Changing a minibinder against a bacterial PIN domain-containing protein

Our target was a PIN domain-containing protein from bacteria, with this sequence: MSCFLDTHITIWLYEKRLDLLSEKAKQYIEKNDLFISPVVKLEIEYLFEIKKIKDNSETICNFLEKTIDLKIEKSSFPEIIKISLNEKWTRDPFDRIIVAHSKLKDYTLISKDKKINKNYFRTLY

The minibinder started out as: SVVERILNPNVTDEERLEIAKRYLERKKKEGEKPSLLIMLQVVDYFPPKDQEYLKKRVRELRQ

Predicted structure:
């Protein structure tokens, strides 16, 4: 089976902050194929540019690909955007697109975000 | 734990690899998949050739 990671989960794995993940999230990560939306890579690069994290998106994504087989999911961006227009429970465009992409694939999304958890039933943390 | 043994600064590269190989062999014998998260935590402590060997071995055992 397959699951998506949100941006914070992806960064915490790279930083080896497994203490921030629940046991259930760790179990899903161990048992499933791992994906991120391309917008997660964009958000990582943004956080690097504003100096919130030390490494850029290429470094982070390449490390996780090589170590845990993390892949960037490549569904049609127009189809993702079409679904995202319905995600009106947040003003955060990254969250709208991440949830829309997860809904398109019908994949579990691993995320601690409270609004995401309330608005996508396949979210876990 | 296997992570603490691998991350011990007093072990040599060869000892570190042996600890990892024994962990993988134990998982194979138990019929269990080796942990991706354990490997994530430890991989940077190995020289590049050992990293490639361990990544390949973990993928084989998780199939």
């Amino acid at each position: 089976m397959s699951c998506f990671l949100d941006t914070h989960i992806t960064i915490w794995l790279y930083e080896k902050r497994l203490d921030l993940l629940s046991e259930k999230a760790k179990q899903y990560i161990e048992k499933n194929d791992l994906f991120i939306s391309p917008v997660v890579k964009l958000e990582i690069e943004y956080l690097f540019e504003i100096k919130k994290i030390k490494d850029n998106s290429e470094t982070i994504c390449n490390f996780l690909e090589k170590t845990i087989d993390l892949k960037i999911e490549k569904s049609s961006f127009p189809e993702i955007i079409k679904i995202s227009l319905n995600e009106k429970w947040t003003r955060d465009p990254f969250d709208r697109i991440i949830v829309a992409h997860s809904k398109l694939k019908d994949y579990t999304l691993i995320s601690k975000d409270k609004k995401i958890n309330k608005n996508y039933f396949r979210t876990l943390y | 734990s296997v992570v603490e043994r691998i991350l011990n600064p007093n072990v040599t590269d060869e000892e570190r690899l042996e600890i990892a190989k024994r962990y993988l062999e134990r998982k194979k014998k138990e019929g269990e998949k080796p942990s991706l998260l354990i490997m994530l935590q430890v991989v940077d402590y190995f020289p590049p050739k050992d990293q490639e060997y361990l990544k390949k071995r973990v993928r084989e055992l998780r199939q």

Every structure and outcome here came from computation, and none was measured by experiment.

The first trial was Leu40→Glu, in the binder's third helix, and the variant was predicted to bind far less strongly than the starting design. Leu40 had rested against the target's Leu13, Phe63 and Ile68, and with glutamate no reliable bound arrangement emerged. A charge was probably too costly to bury in that greasy patch. The start remained our working design, the best so far and the basis for the next change.

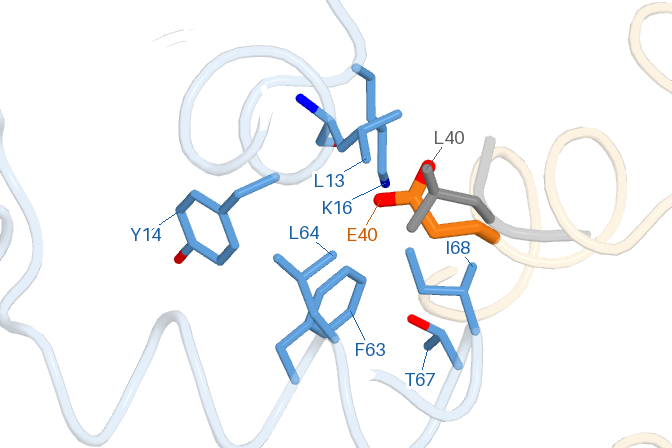
Leu40→Glu, with the old side chain in gray, the new one in orange, and target residues including Leu13, Phe63 and Ile68 in blue. Only one of the repeated predictions is pictured each time, with dashes for its possible hydrogen bonds; the text goes by what most predictions agree on, which may be fewer bonds.

Val11→Ile, in a binder loop, was seemingly no different as a binder when modelled with the target. Neither side chain made steady contact with the target, and valine stayed.

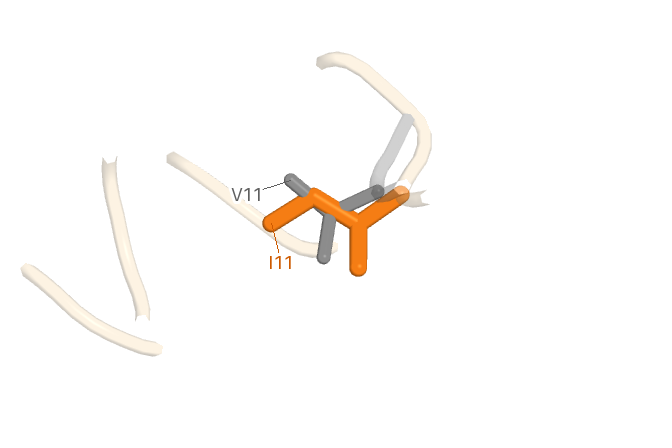
Val11→Ile, with no target residue close enough to draw.

Glu25→Lys/Gln41→Glu/Val43→Pro/Glu52→Lys was predicted to destabilize the complex greatly. In the binder's third helix, Gln41 had lain against target Leu18, and Val43 against target Phe63, while the two glutamates, in the second and fourth helices, had no steady target partners. The variant could not be placed with confidence. Proline tends to break helices, which makes it a suspect, but this trial did not isolate it.

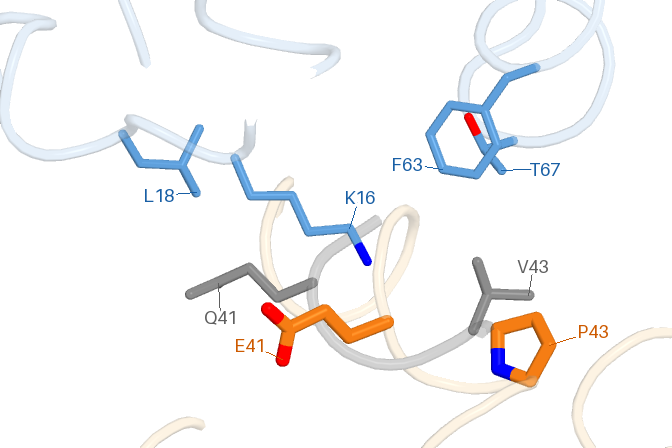
Gln41→Glu/Val43→Pro beside target Lys16, Leu18, Phe63 and Thr67.

With Leu37→Val, in the third helix, predicted binding was far weaker than the working design's. Leucine had touched the target's Leu18, Lys26 and Glu30. Valine kept the latter two, and the backbone hydrogen bond to Glu30, but lost Leu18. It was probably too short to span this surface.

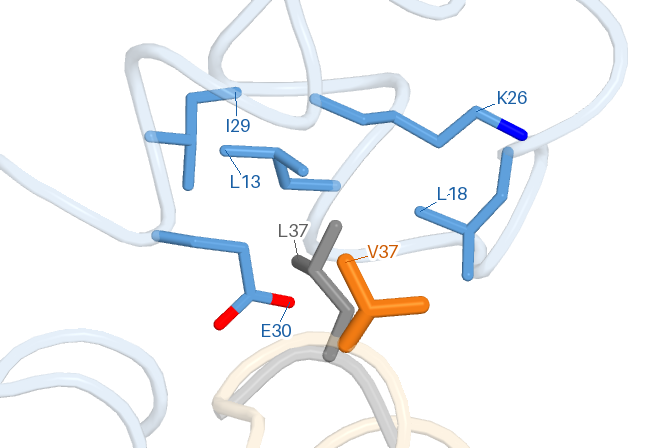
Leu37→Val near target Leu18, Lys26, Ile29 and Glu30.

Modelled in the complex, Leu37→Asp/Gln41→Arg/Lys55→Arg/Arg59→Asn looked a much weaker binder. Asp37 held on to target Leu18 alone, and Arg41 traded that residue for target Lys16. In the fourth helix, Arg55 still met target Lys66, but Asn59 merely grazed it and lost the salt bridge to target Asp69. The whole binder shifted: its Leu36 moved from target Ile68 to Leu18, Lys26 and Ile29, its Ser35 let go of target Glu30, and its Leu40 left target Phe63. We cannot assign the damage to any one change.

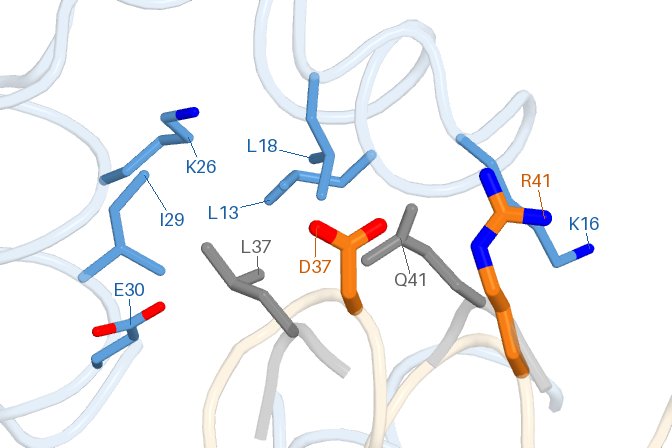
Leu37→Asp/Gln41→Arg near target Lys16, Leu18, Lys26 and Glu30.

The computed outcome of Leu40→Arg was a far less stable complex. Arginine hydrogen-bonded to the backbone of target Leu13 and Tyr14 and lay against Tyr14, Lys16 and Phe63, but it gave up target Ile68, and binder Val43 lost its contact with Phe63. The new hydrogen bonds apparently could not pay for disturbed packing and a positive charge beside target Lys16.

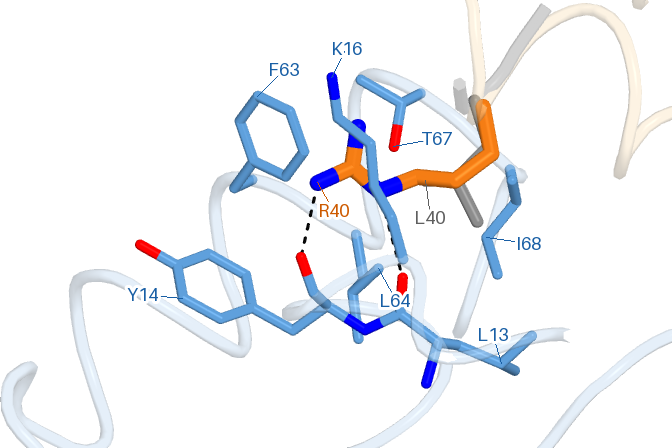
Leu40→Arg among target Leu13, Tyr14, Lys16, Phe63 and Ile68.

Next came Leu7→Lys/Lys21→Glu/Leu24→Tyr/Gln41→Glu, predicted to bind about as strongly as the working design. The first three positions, in the binder's first two helices, had no steady target contact before or after, and Glu41 leaned on target Leu18 as glutamine had. Nothing was kept, but the result suggests that Gln41→Glu alone did not explain the earlier loss with proline.

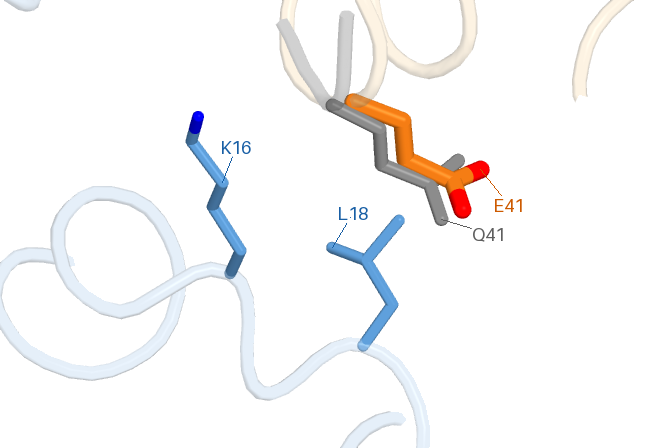
Gln41→Glu beside target Lys16 and Leu18.

Leu40→Val, modelled with the target, appeared to be a stronger binder and became the working design. Where leucine had packed against target Leu13, Phe63 and Ile68, valine only brushed those residues, along with Lys16 and Thr67. These lighter contacts do not explain the gain, though perhaps a smaller nonpolar side chain let the helix settle more comfortably.

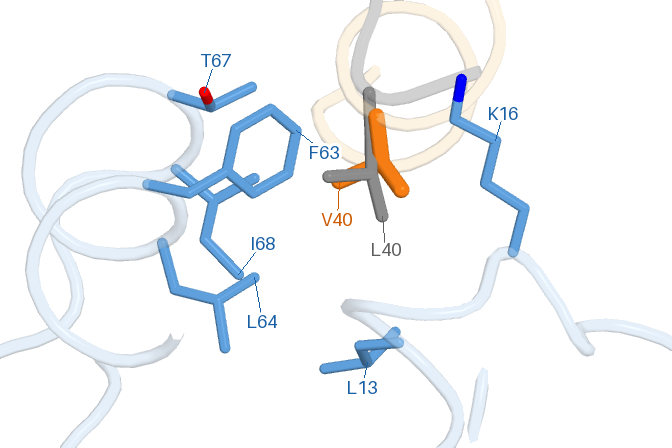
Leu40→Val among target Leu13, Lys16, Phe63, Thr67 and Ile68.

Asp13→Ser, in the second helix, left the predicted stability of the complex about unchanged. Neither residue engaged the target steadily, and the change was set aside.

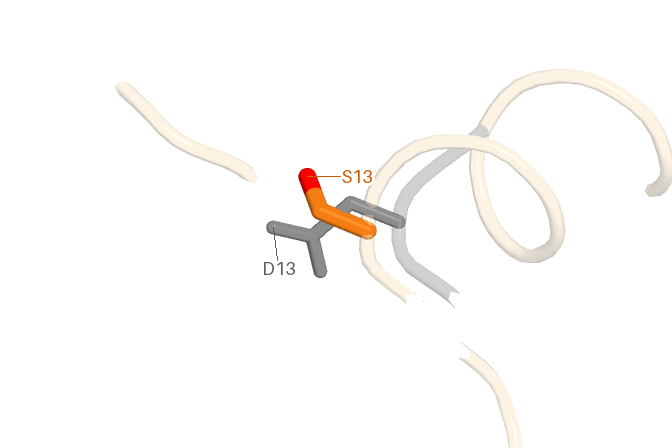
Asp13→Ser, with no target residue near enough to appear.

For Leu36→Asn/Leu37→His/Val40→Asp/Arg62→Lys, computed binding was far weaker. Both binder leucines had made backbone hydrogen bonds to target Glu30, with Leu36 against target Ile68 and Leu37 across Leu18, Lys26 and Glu30. Binder Arg62, in the fourth helix, had bonded to the backbone of that same glutamate, and Val40 had skimmed the patch around target Phe63. No convincing complex remained, plausibly because so much of the third helix's nonpolar face had turned polar.

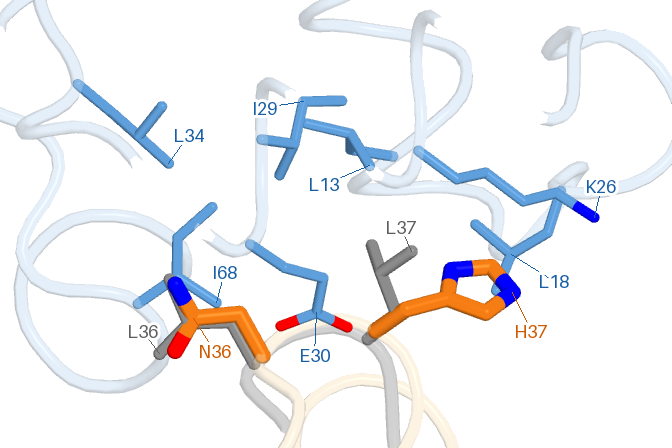
Leu36→Asn/Leu37→His, laid onto the earlier design's pose, near target Leu18, Lys26, Glu30 and Ile68.

Ser1→Asp, at the binder's amino terminus, seemed in the model to bind much as before. This loop position had no lasting target contact with either side chain, and serine stayed.

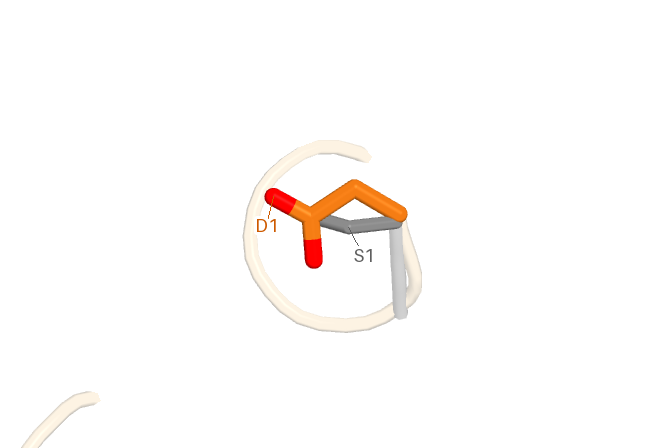
Ser1→Asp, with no target residue within drawing distance.

Lys55→Asp, in the fourth helix, was predicted to stabilize the complex, and it joined Val40 in the working design. Both residues lay against target Lys66, so removing a positive charge beside that lysine may have helped, although no salt bridge appeared. Elsewhere, binder Gln41 gained a backbone hydrogen bond to target Lys16, and binder Val43 gained contact with target Thr67.

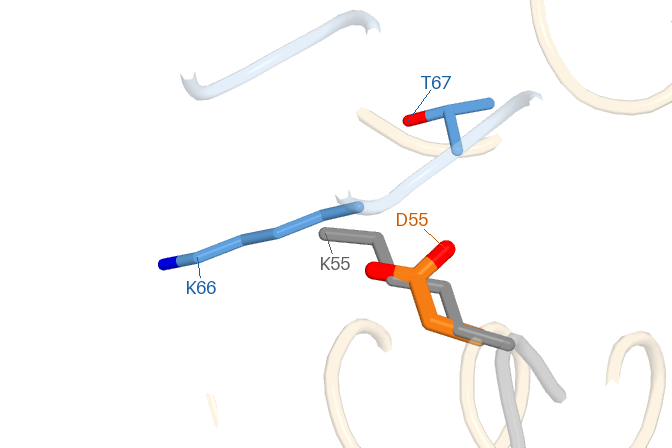
Lys55→Asp beside target Lys66 and Thr67.

Ser1→Asp was then tried on this new working design, and the variant was expected to bind about equally well. Again neither residue held any steady contact with the target, and the change was not kept.

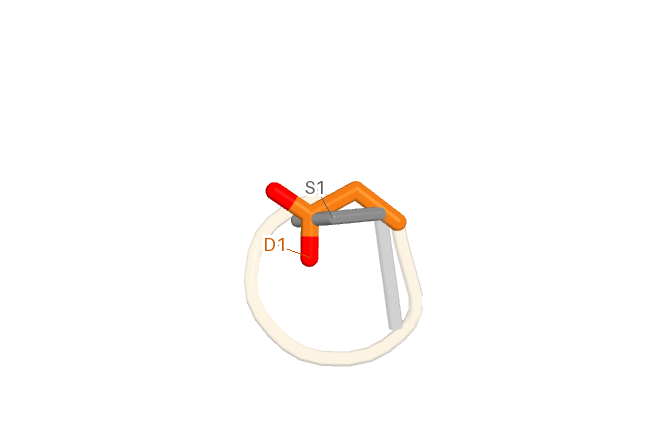
Ser1→Asp, again with no target residue close enough to show.

The modelled Val40→Tyr variant looked a far weaker binder. By now Val40 was nestled against target Phe63, Thr67 and Ile68, and with tyrosine the binder found no dependable position. A site that accepted leucine and preferred valine probably had no room for the aromatic ring.

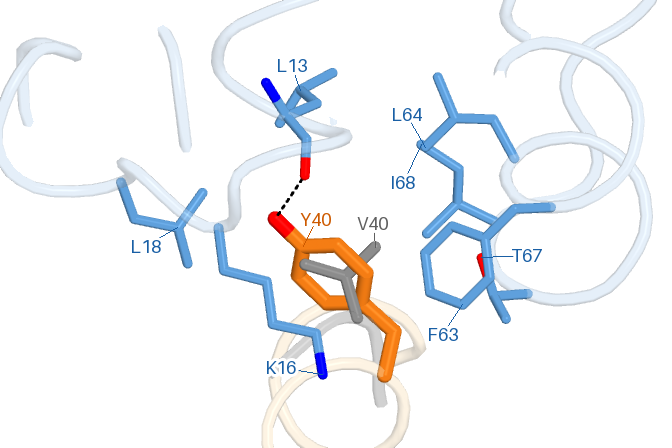
Val40→Tyr among target Leu13, Phe63, Thr67 and Ile68.

Leu37→Tyr greatly destabilized the predicted complex. Tyrosine still touched target Leu18, Lys26 and Glu30, added Leu13 and Ile29, and hydrogen-bonded to the backbone of Lys26, while binder Leu36 gained packing against Glu30. But position 37 lost its own backbone hydrogen bond to Glu30. The bulky ring may have displaced that anchor, and you can see that extra contacts need not make a better design.

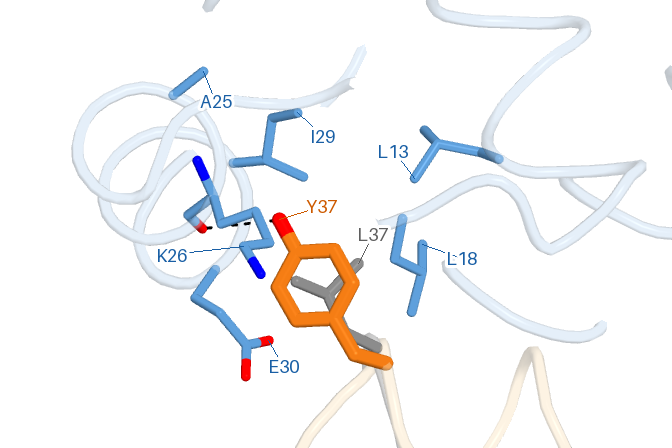
Leu37→Tyr near target Leu13, Leu18, Lys26, Ile29 and Glu30.

Val2→Asp/Val40→Leu/Gln41→Glu/Arg59→Lys was predicted to bind far less strongly. Binder Val2, in the first helix, had no steady target contact, but Val40 had sat against target Phe63, Thr67 and Ile68, and Gln41 had engaged target Lys16 and Leu18. Binder Arg59 had formed salt bridges with target Glu65 and Asp69 and bonded to the Glu65 backbone. The variant had no trustworthy placement. Undoing the valine and losing arginine's branched bonding group may both have contributed, though the trial cannot separate the changes.

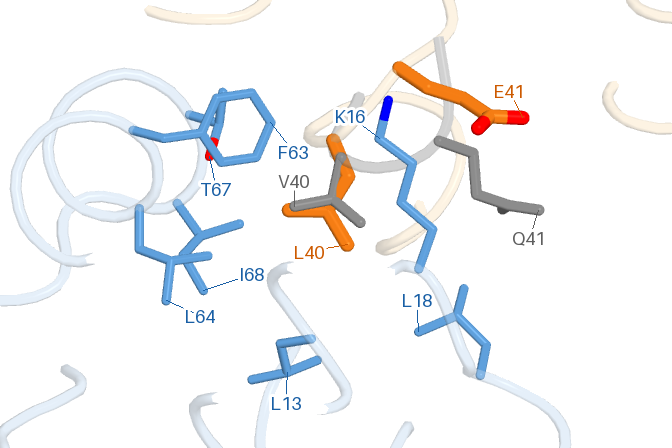
Val40→Leu/Gln41→Glu near target Lys16, Leu18, Phe63, Thr67 and Ile68.

Asp13→Ser/Leu36→Ile/Asp55→Gln/Val58→Thr, modelled in the complex, was seemingly a stronger binder, and all four changes were kept. Ile36 preserved leucine's contact with target Ile68 and its backbone bond to Glu30, and added packing against Ile29 and Glu30. Gln55 stayed against target Lys66 and gained a hydrogen bond to Thr67. Binder Leu37 now reached target Ile29, while binder Val43 lost target Thr67. Binder positions 13 and 58, the latter in the fourth helix, had no steady target contact either way. Ile36 and Gln55 are plausible contributors, but neither was tested alone.

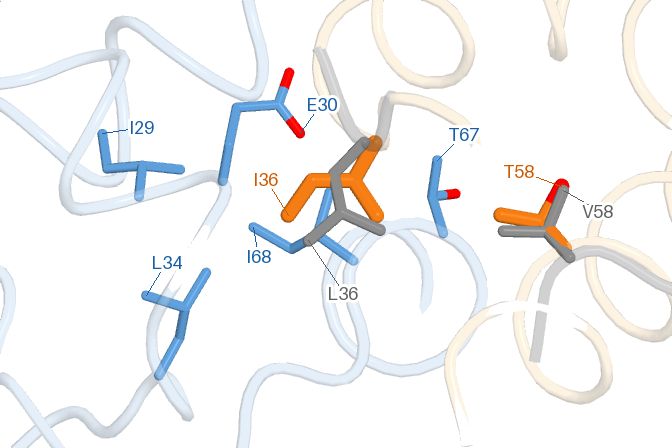
Leu36→Ile/Val58→Thr near target Ile29, Glu30, Leu34, Thr67 and Ile68.

That gave us the best design overall, predicted to bind far better than the start, with a confidently modelled interface. It carried Asp13→Ser/Leu36→Ile/Leu40→Val/Lys55→Gln/Val58→Thr, and its sequence was: SVVERILNPNVTSEERLEIAKRYLERKKKEGEKPSILIMVQVVDYFPPKDQEYLQKRTRELRQ

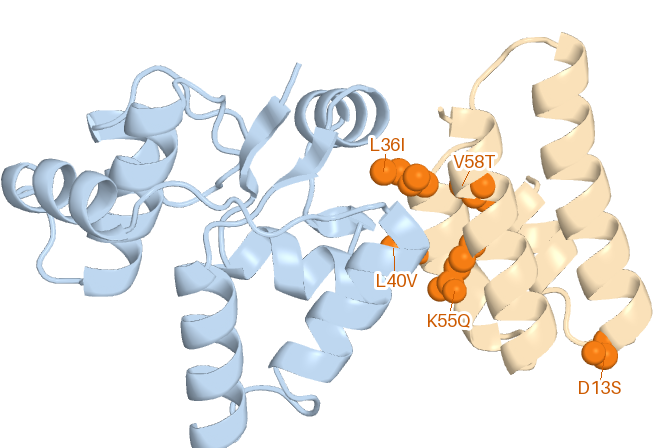
The whole final complex, with the target in pale blue, the binder in pale orange, and side chains that differ from the start as orange spheres.

So what did this target want? The predictions favored aliphatic side chains along the binder's third helix, each of a particular size. They favored isoleucine or leucine at 36, and leucine at 37, where both valine and tyrosine fared far worse. At 40 they preferred valine, even though it was not among the final design's steady contacts. Binder Gln41 and Val43 completed that face against target Leu18 and Phe63.

Around this patch, the favored design kept polar anchors. Target Glu30 was held by binder Ser35, Arg62 and the backbone at 36 and 37, while binder Asp44 paired with target Lys16, and binder Arg59 with target Asp69, though none of those polar side chains was changed alone. At binder position 55, beside target Lys66, the better designs carried aspartate or glutamine in place of lysine. The predictions argued against charge or an aromatic ring at 40 and, less directly, against proline in the third helix or a polar replacement for its nonpolar face. Changes confined to positions away from the interface made little predicted difference.